Nanobody design against a bacterial putative pterin-4-alpha-carbinolamine dehydratase

Target sequence: MPGRGKRAKAPAKAKAGKSTSGLTGWNKVSGRDAIAKTFVFPDFNQAFSFMGRVAMEAERLGHHPEWRNDYNRVEVTLTTHKVGRVTSRDIAFAKIIDQLAGLA

Starting nanobody, numbered sequentially along the chain: DVQLVESGGGLVQPGGSLRLSCAASGRAVSLNVMGWFRQAPGKEREFVVAILRGGNTLDAVSLEGRFTISRDNAKNTVYLQINSLRPEDTAVYYCASASRSHVFLFGTAEGYEYWGQGTLVTVSS

The predicted pose of the binder on its target:
Amino acid sequence: MPGRGKRAKAPAKAKAGKSTSGLTGWNKVSGRDAIAKTFVFPDFNQAFSFMGRVAMEAERLGHHPEWRNDYNRVEVTLTTHKVGRVTSRDIAFAKIIDQLAGLA
Amino acid sequence: DVQLVESGGGLVQPGGSLRLSCAASGRAVSLNVMGWFRQAPGKEREFVVAILRGGNTLDAVSLEGRFTISRDNAKNTVYLQINSLRPEDTAVYYCASASRSHVFLFGTAEGYEYWGQGTLVTVSS
């Protein structure tokens, strides 16, 4: 096909760091296709309240995190288990979680 | 006590590459979590990448995989390879280490006990 393989994917892809550019504080763990972020709160009540808000969104979206809580800290890990990798669902959920952390 | 000394900073062109070094003393880099942070003018210190004791890495997603950490145990040194440099990468880059396994905090400055003095990377626009 003319032009299809030539340039197509525009460079834009790289700059399209848009898929992840707004994910400040989220980190990729090597050896596993997942992203993770640790949230720190003033106390346990605020950490737990945050978890409650995240849990409500997880249930609404049908998409749930792997997470750990240690007193005022919550580590959230996102991946799409069905396919074993980070997908747009994980990216979208990460943004929602960031917004919810801001309400604490 | 651990001492960390960064080197390799300098002026580079956009699209270029640079490798920073962090020479450690006092404790083997293989026994610590080693991380790289950066601070651009007027901004808060930002996590870049870390290597854990087991060799797994933790990479800031927002940086799109352009930053790679590696470790040379024989030289007791960690490296930061920076590829496809952009003007936005202009910052002072800091090496940091932590002796405790606090996985919750390794993507934050609070998780690190020892810091180097930093090395300046300037990417011309």

All structures and binding outcomes here are computed, and none has been tested by experiment.

1. F104V/G107A, in CDR3, is predicted to impair binding. It trades an aromatic ring for a smaller branched side chain and adds a methyl group to a flexible glycine. Neither the starting design nor this mutant can be placed reliably on the target, so contacts cannot explain the difference.

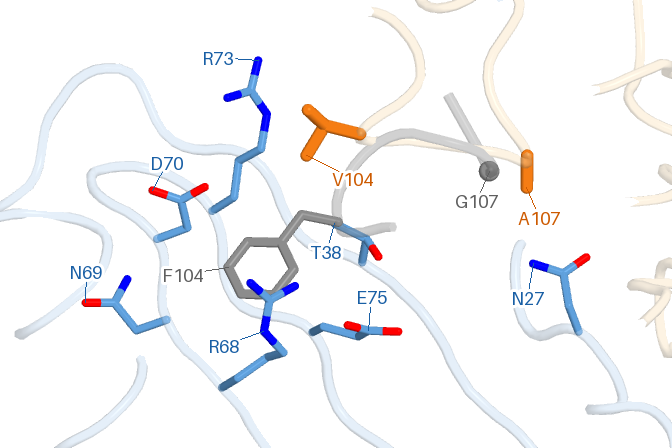
F104V/G107A near target Asn27, Thr38, Arg73 and Glu75, with old side chains gray, new ones orange and target residues blue. Only one of the repeated predictions is pictured each time, with dashes for its possible hydrogen bonds; a bond that most other predictions lack is treated as absent in the text.

2. With V103T/F104H/L105K, predicted affinity decreases relative to the start. Three consecutive hydrophobic CDR3 residues become polar or charged. This may remove surface that could be buried, but the binding mode remains too uncertain to tell.

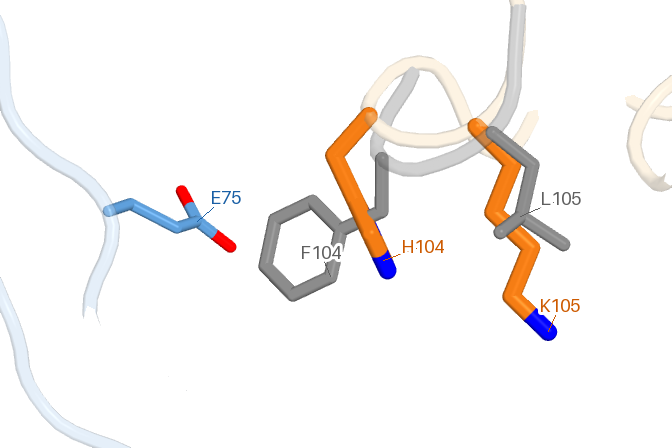
F104H/L105K near target Glu75, with the old binder laid onto the new pose.

3. L58Y/D59E/V103W is also predicted to impair binding. It enlarges two side chains in CDR2 and one in CDR3, without producing a dependable interface to interpret.

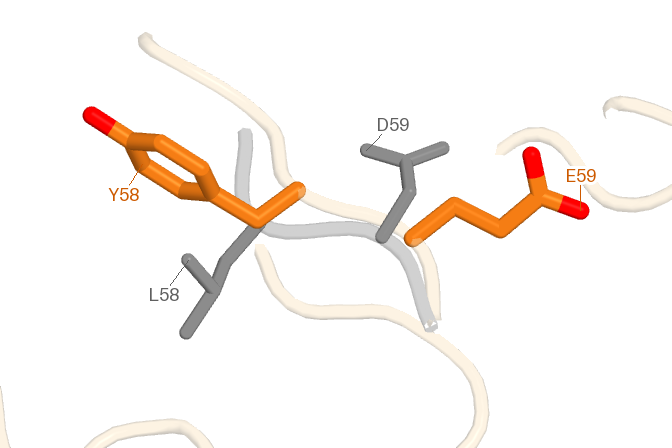
L58Y/D59E, with the old binder laid onto the new pose and no target residue close enough to draw.

4. T57A/L58P/L105P lowers predicted affinity. CDR2 loses a hydroxyl, and both CDR2 and CDR3 gain a proline, which restricts the backbone and cannot donate a hydrogen bond. Placement is still uncertain, and the start remains the best design so far.

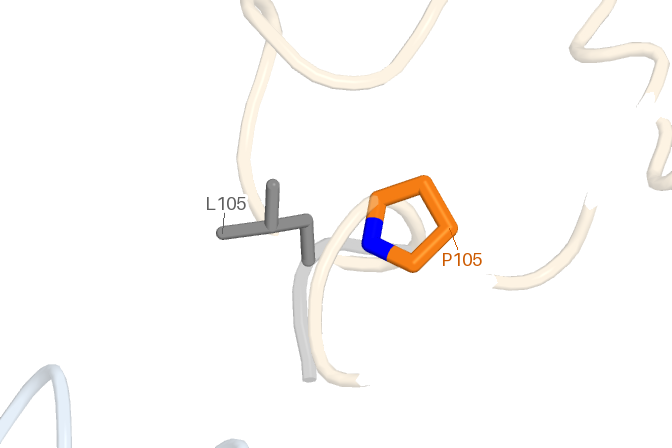
L105P, with the old binder laid onto the new pose and no target residue close enough to draw.

5. N56R/T108L is predicted to improve binding and is carried forward. A defined complex now emerges: Arg56 in CDR2 grazes target Val29 and Ser30, while Leu108 in CDR3 rests against Thr38 on a target strand. Leucine offers more nonpolar surface than threonine and plausibly suits the methyl group of target Thr38, though neither substitution is tested alone.

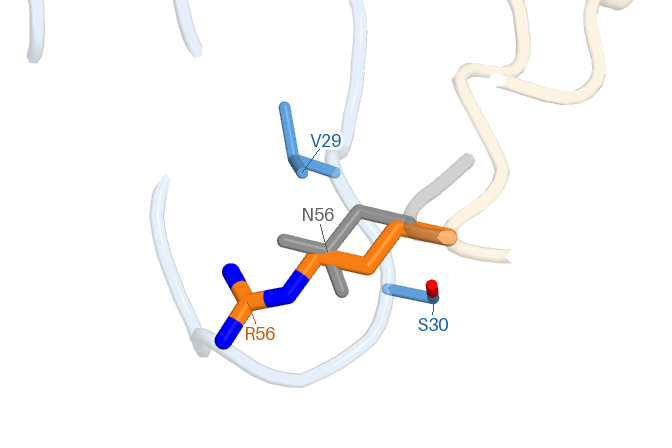
N56R beside target Val29 and Ser30.

6. Predicted affinity decreases sharply with D59Y/G107R. In the best design so far, Asp59 in CDR2 forms a main-chain hydrogen bond with target Lys28, and Gly107 in CDR3 lies just within reach of target Asn27. The mutant has no reliable placement, perhaps because one or both bulky replacements crowd this strand.

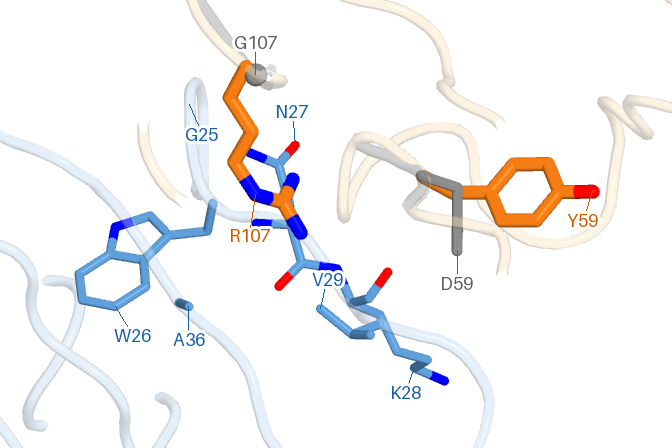
D59Y/G107R laid onto the earlier design's pose, near target Trp26, Asn27, Lys28 and Val29.

7. D59A/L105F/L108Y is predicted to impair binding greatly. It alters the binder's partner for target Lys28, along with two CDR3 leucines: Leu105, which brushes target Arg73, and Leu108, which meets target Thr38. The defined complex disappears. Alanine can still make a backbone bond, so the larger aromatic rings are plausible, unproven causes.

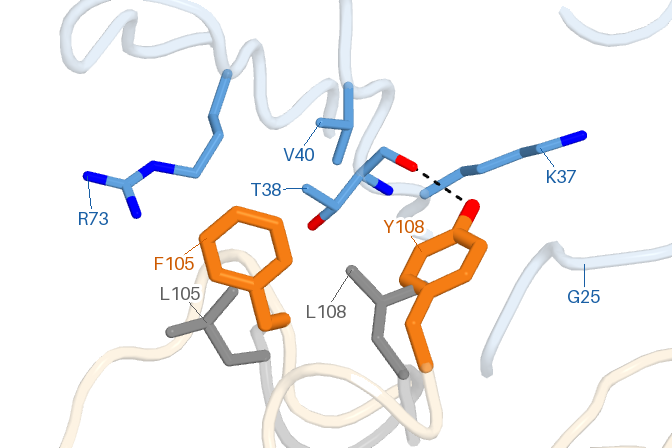
L105F/L108Y near target Lys37, Thr38, Val40 and Arg73.

8. L58F/D59G, in CDR2, brings a large drop in predicted affinity. Leu58 had nestled against target Asn27 and Val29, next to the bond from Asp59 to target Lys28. The model no longer settles on an interface. A rigid ring may fit poorly here, or glycine may loosen the backbone.

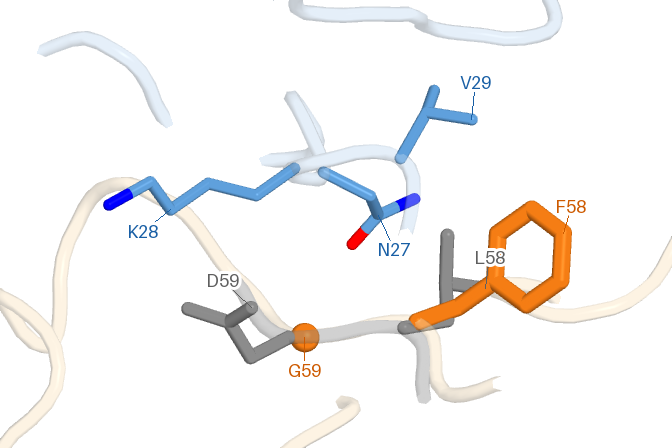
L58F/D59G beside target Asn27, Lys28 and Val29.

9. With R53G/H102D, predicted affinity increases, making this the best design so far. Neither position 53 in CDR2 nor 102 in CDR3 contacts the target consistently, before or after, and binder Glu110 even loses its salt bridge to target Arg73. The contacts do not explain the gain, which could involve loop shape or the more negative overall charge.

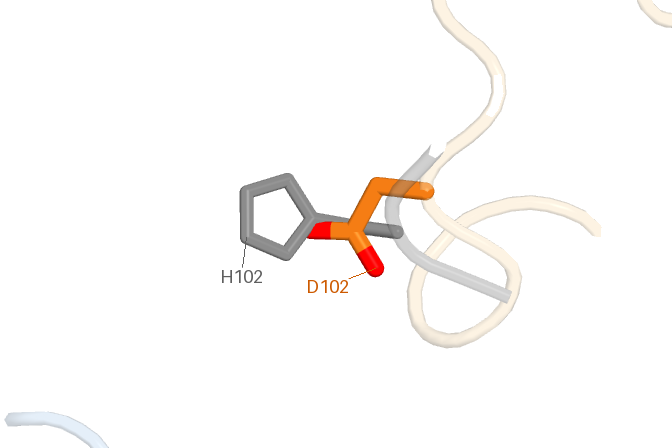
H102D, with no target residue close enough to draw.

10. R56H/L105E is predicted to weaken binding substantially. Histidine shortens the CDR2 side chain that skimmed target Val29 and Ser30. Glutamate replaces CDR3 Leu105, which by now lies against target Arg73. Although glutamate could pair with that arginine, no trustworthy complex forms.

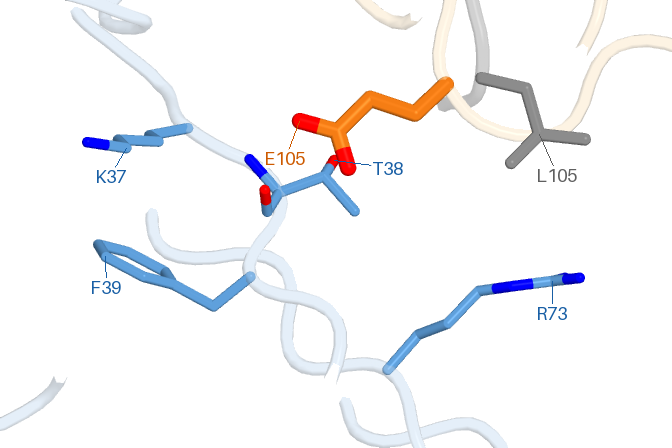
L105E laid onto the earlier design's pose, near target Lys37, Thr38, Phe39 and Arg73.

11. D59S/L105E leaves predicted affinity essentially unchanged and is not kept. Ser59 in CDR2 preserves the main-chain bond to target Lys28, so that bond does not require aspartate. Glu105 in CDR3 makes only a glancing contact with target Arg73. Its tolerance here points toward R56H as the problem in mutant 10, unless Ser59 is compensating.

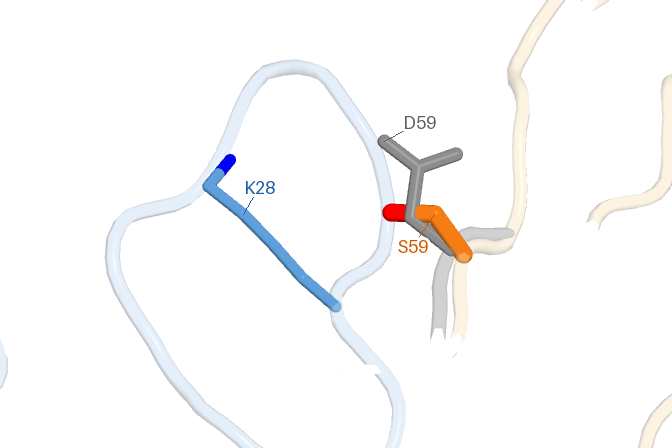
D59S beside target Lys28.

12. T57S/L105F causes a steep decrease in predicted affinity, and placement becomes uncertain. Thr57 in CDR2 had held target loop residue Ser30 through backbone and side-chain hydrogen bonds. Serine keeps the hydroxyl but lacks the branching that favors an extended backbone. Alternatively, phenylalanine, also present in mutant 7, may fit worse than Leu105 beside target Arg73.

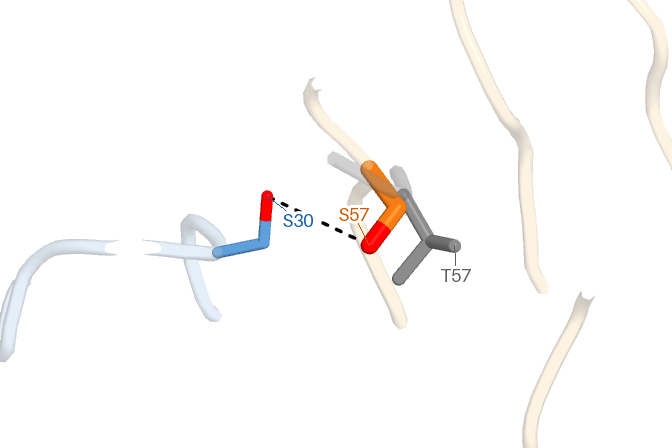
T57S beside target Ser30.

13. S99P/L108S, in CDR3, is predicted to impair binding severely. Ser99 had no lasting target contact, but proline could reshape the loop. Serine at 108 removes the nonpolar bulk that covered target Thr38. Either could explain why the binding mode is no longer defined.

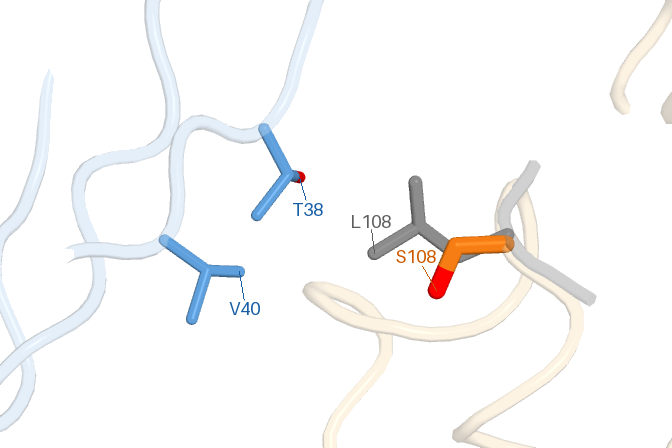
L108S near target Thr38 and Val40.

14. For L58E/F104N/L108H, predicted affinity falls far below that of the best design so far. Leu58 in CDR2 had lain against target Asn27 and Val29. In CDR3, Phe104 had leaned on target Arg68 and Glu75 while its backbone bonded to target Thr38, which Leu108 also contacted. All three become polar and no reliable interface remains, suggesting that hydrophobic packing matters even against partly polar residues.

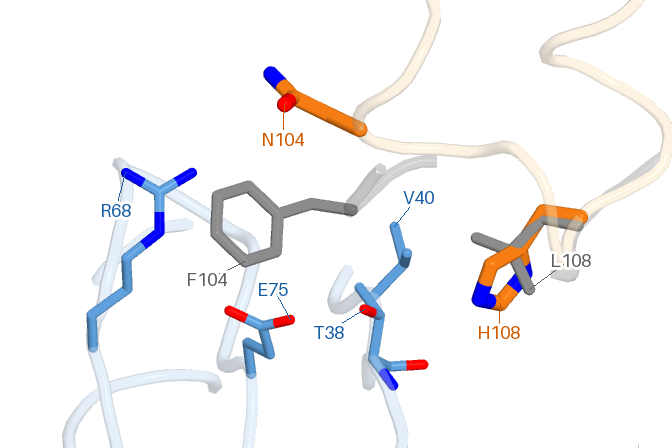
F104N/L108H laid onto the earlier design's pose, near target Thr38, Val40, Arg68 and Glu75.

15. T57G/F104N/L105S is predicted to impair binding markedly. CDR2 loses the threonine side chain at target Ser30, and CDR3 loses the ring and leucine that met target Arg68, Glu75 and Arg73. The complex is again poorly defined. F104N recurs from mutant 14, which makes it a suspect without isolating it.

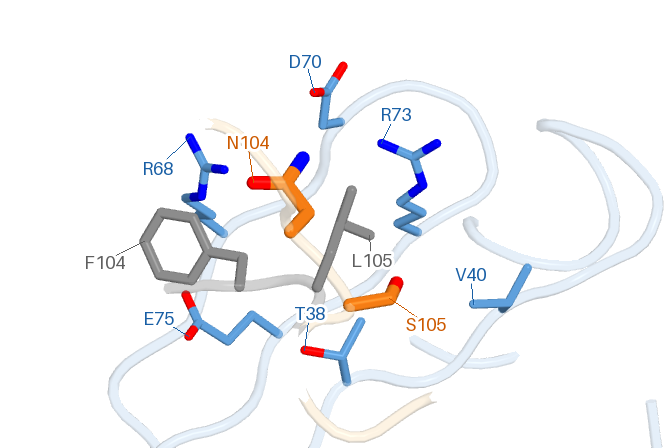
F104N/L105S laid onto the earlier design's pose, near target Thr38, Arg68, Arg73 and Glu75.

16. V33A/V103P/F106L is predicted to improve binding greatly and is carried forward. Pro103 in CDR3 sits against target Val29, whereas Val103 had no consistent partner. Positions 33 in CDR1 and 106 in CDR3 still make no regular contact. Binder Phe104 exchanges target Arg68 for Ala36, framework Val61 leaves target Ile35, and binder Asp102 comes near the like-charged target Glu75. Proline may stiffen the loop while adding nonpolar contact, but the gain belongs to the three substitutions together.

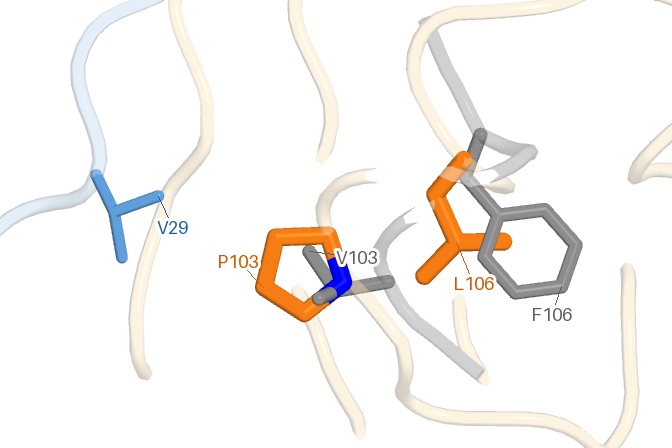
V103P/F106L, shown with target Val29.

17. With A28T/S101R/G107S, predicted affinity decreases sharply. Positions 28 in CDR1 and 101 in CDR3 lack stable contacts before and after. Ser107 in CDR3 keeps glycine's faint contact with target Asn27 and adds another with target Thr38, but binder Pro103 loses target Val29. A shift in CDR3 may therefore be responsible.

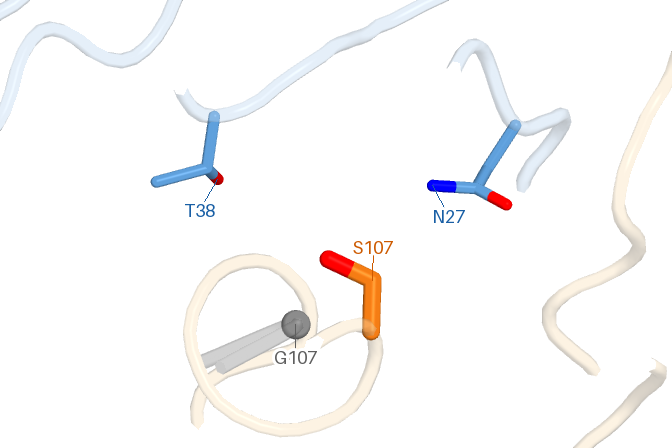
G107S near target Asn27 and Thr38.

The best design overall is mutant 16, which combines V33A/R53G/N56R/H102D/V103P/F106L/T108L. Its predicted binding is far better than that of the start, although its interface is modelled with only moderate confidence.

Final sequence: DVQLVESGGGLVQPGGSLRLSCAASGRAVSLNAMGWFRQAPGKEREFVVAILGGGRTLDAVSLEGRFTISRDNAKNTVYLQINSLRPEDTAVYYCASASRSDPFLLGLAEGYEYWGQGTLVTVSS

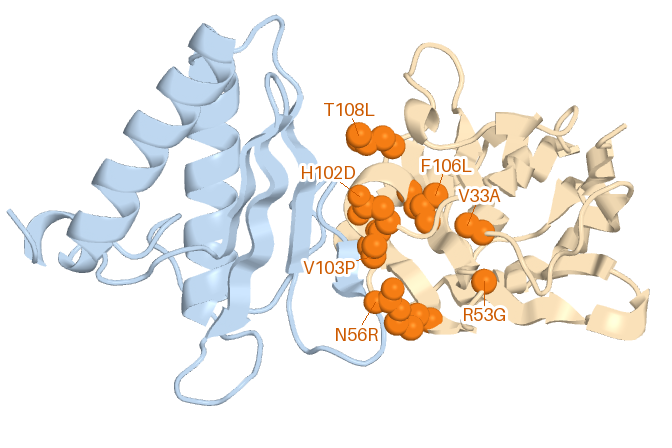
The final complex, with the target pale blue, the binder pale orange and side chains that differ from the start as orange spheres.

The predictions favor a binder that runs its CDR2 backbone along target residues 28 to 30, with Thr57 bonded to target Ser30 and either aspartate or serine at 59 bonded to target Lys28. Binder Leu58, Pro103 and the long Arg56 side chain surround target Val29. The framework extends the interface: Phe47 meets target Asn27, Val61 contacts target Thr20, Leu23 and Trp26 through Lys28, and Glu64 hydrogen-bonds to target Ser19 and Ser21. These framework positions are never varied, so their preferences are unknown.

In CDR3, the models favor an aromatic residue at 104, against target Ala36 and Glu75 with its backbone bonded to target Thr38, and an aliphatic leucine at 108, also against Thr38. The salt bridge to target Arg73 appears dispensable. The predictions argue against polar replacements at binder positions 58, 104 and 108, aromatic rings at 58, 105 and 108, replacing Arg56 or Thr57, and enlarging Gly107. Every mutant combines substitutions, so each of these preferences is an inference.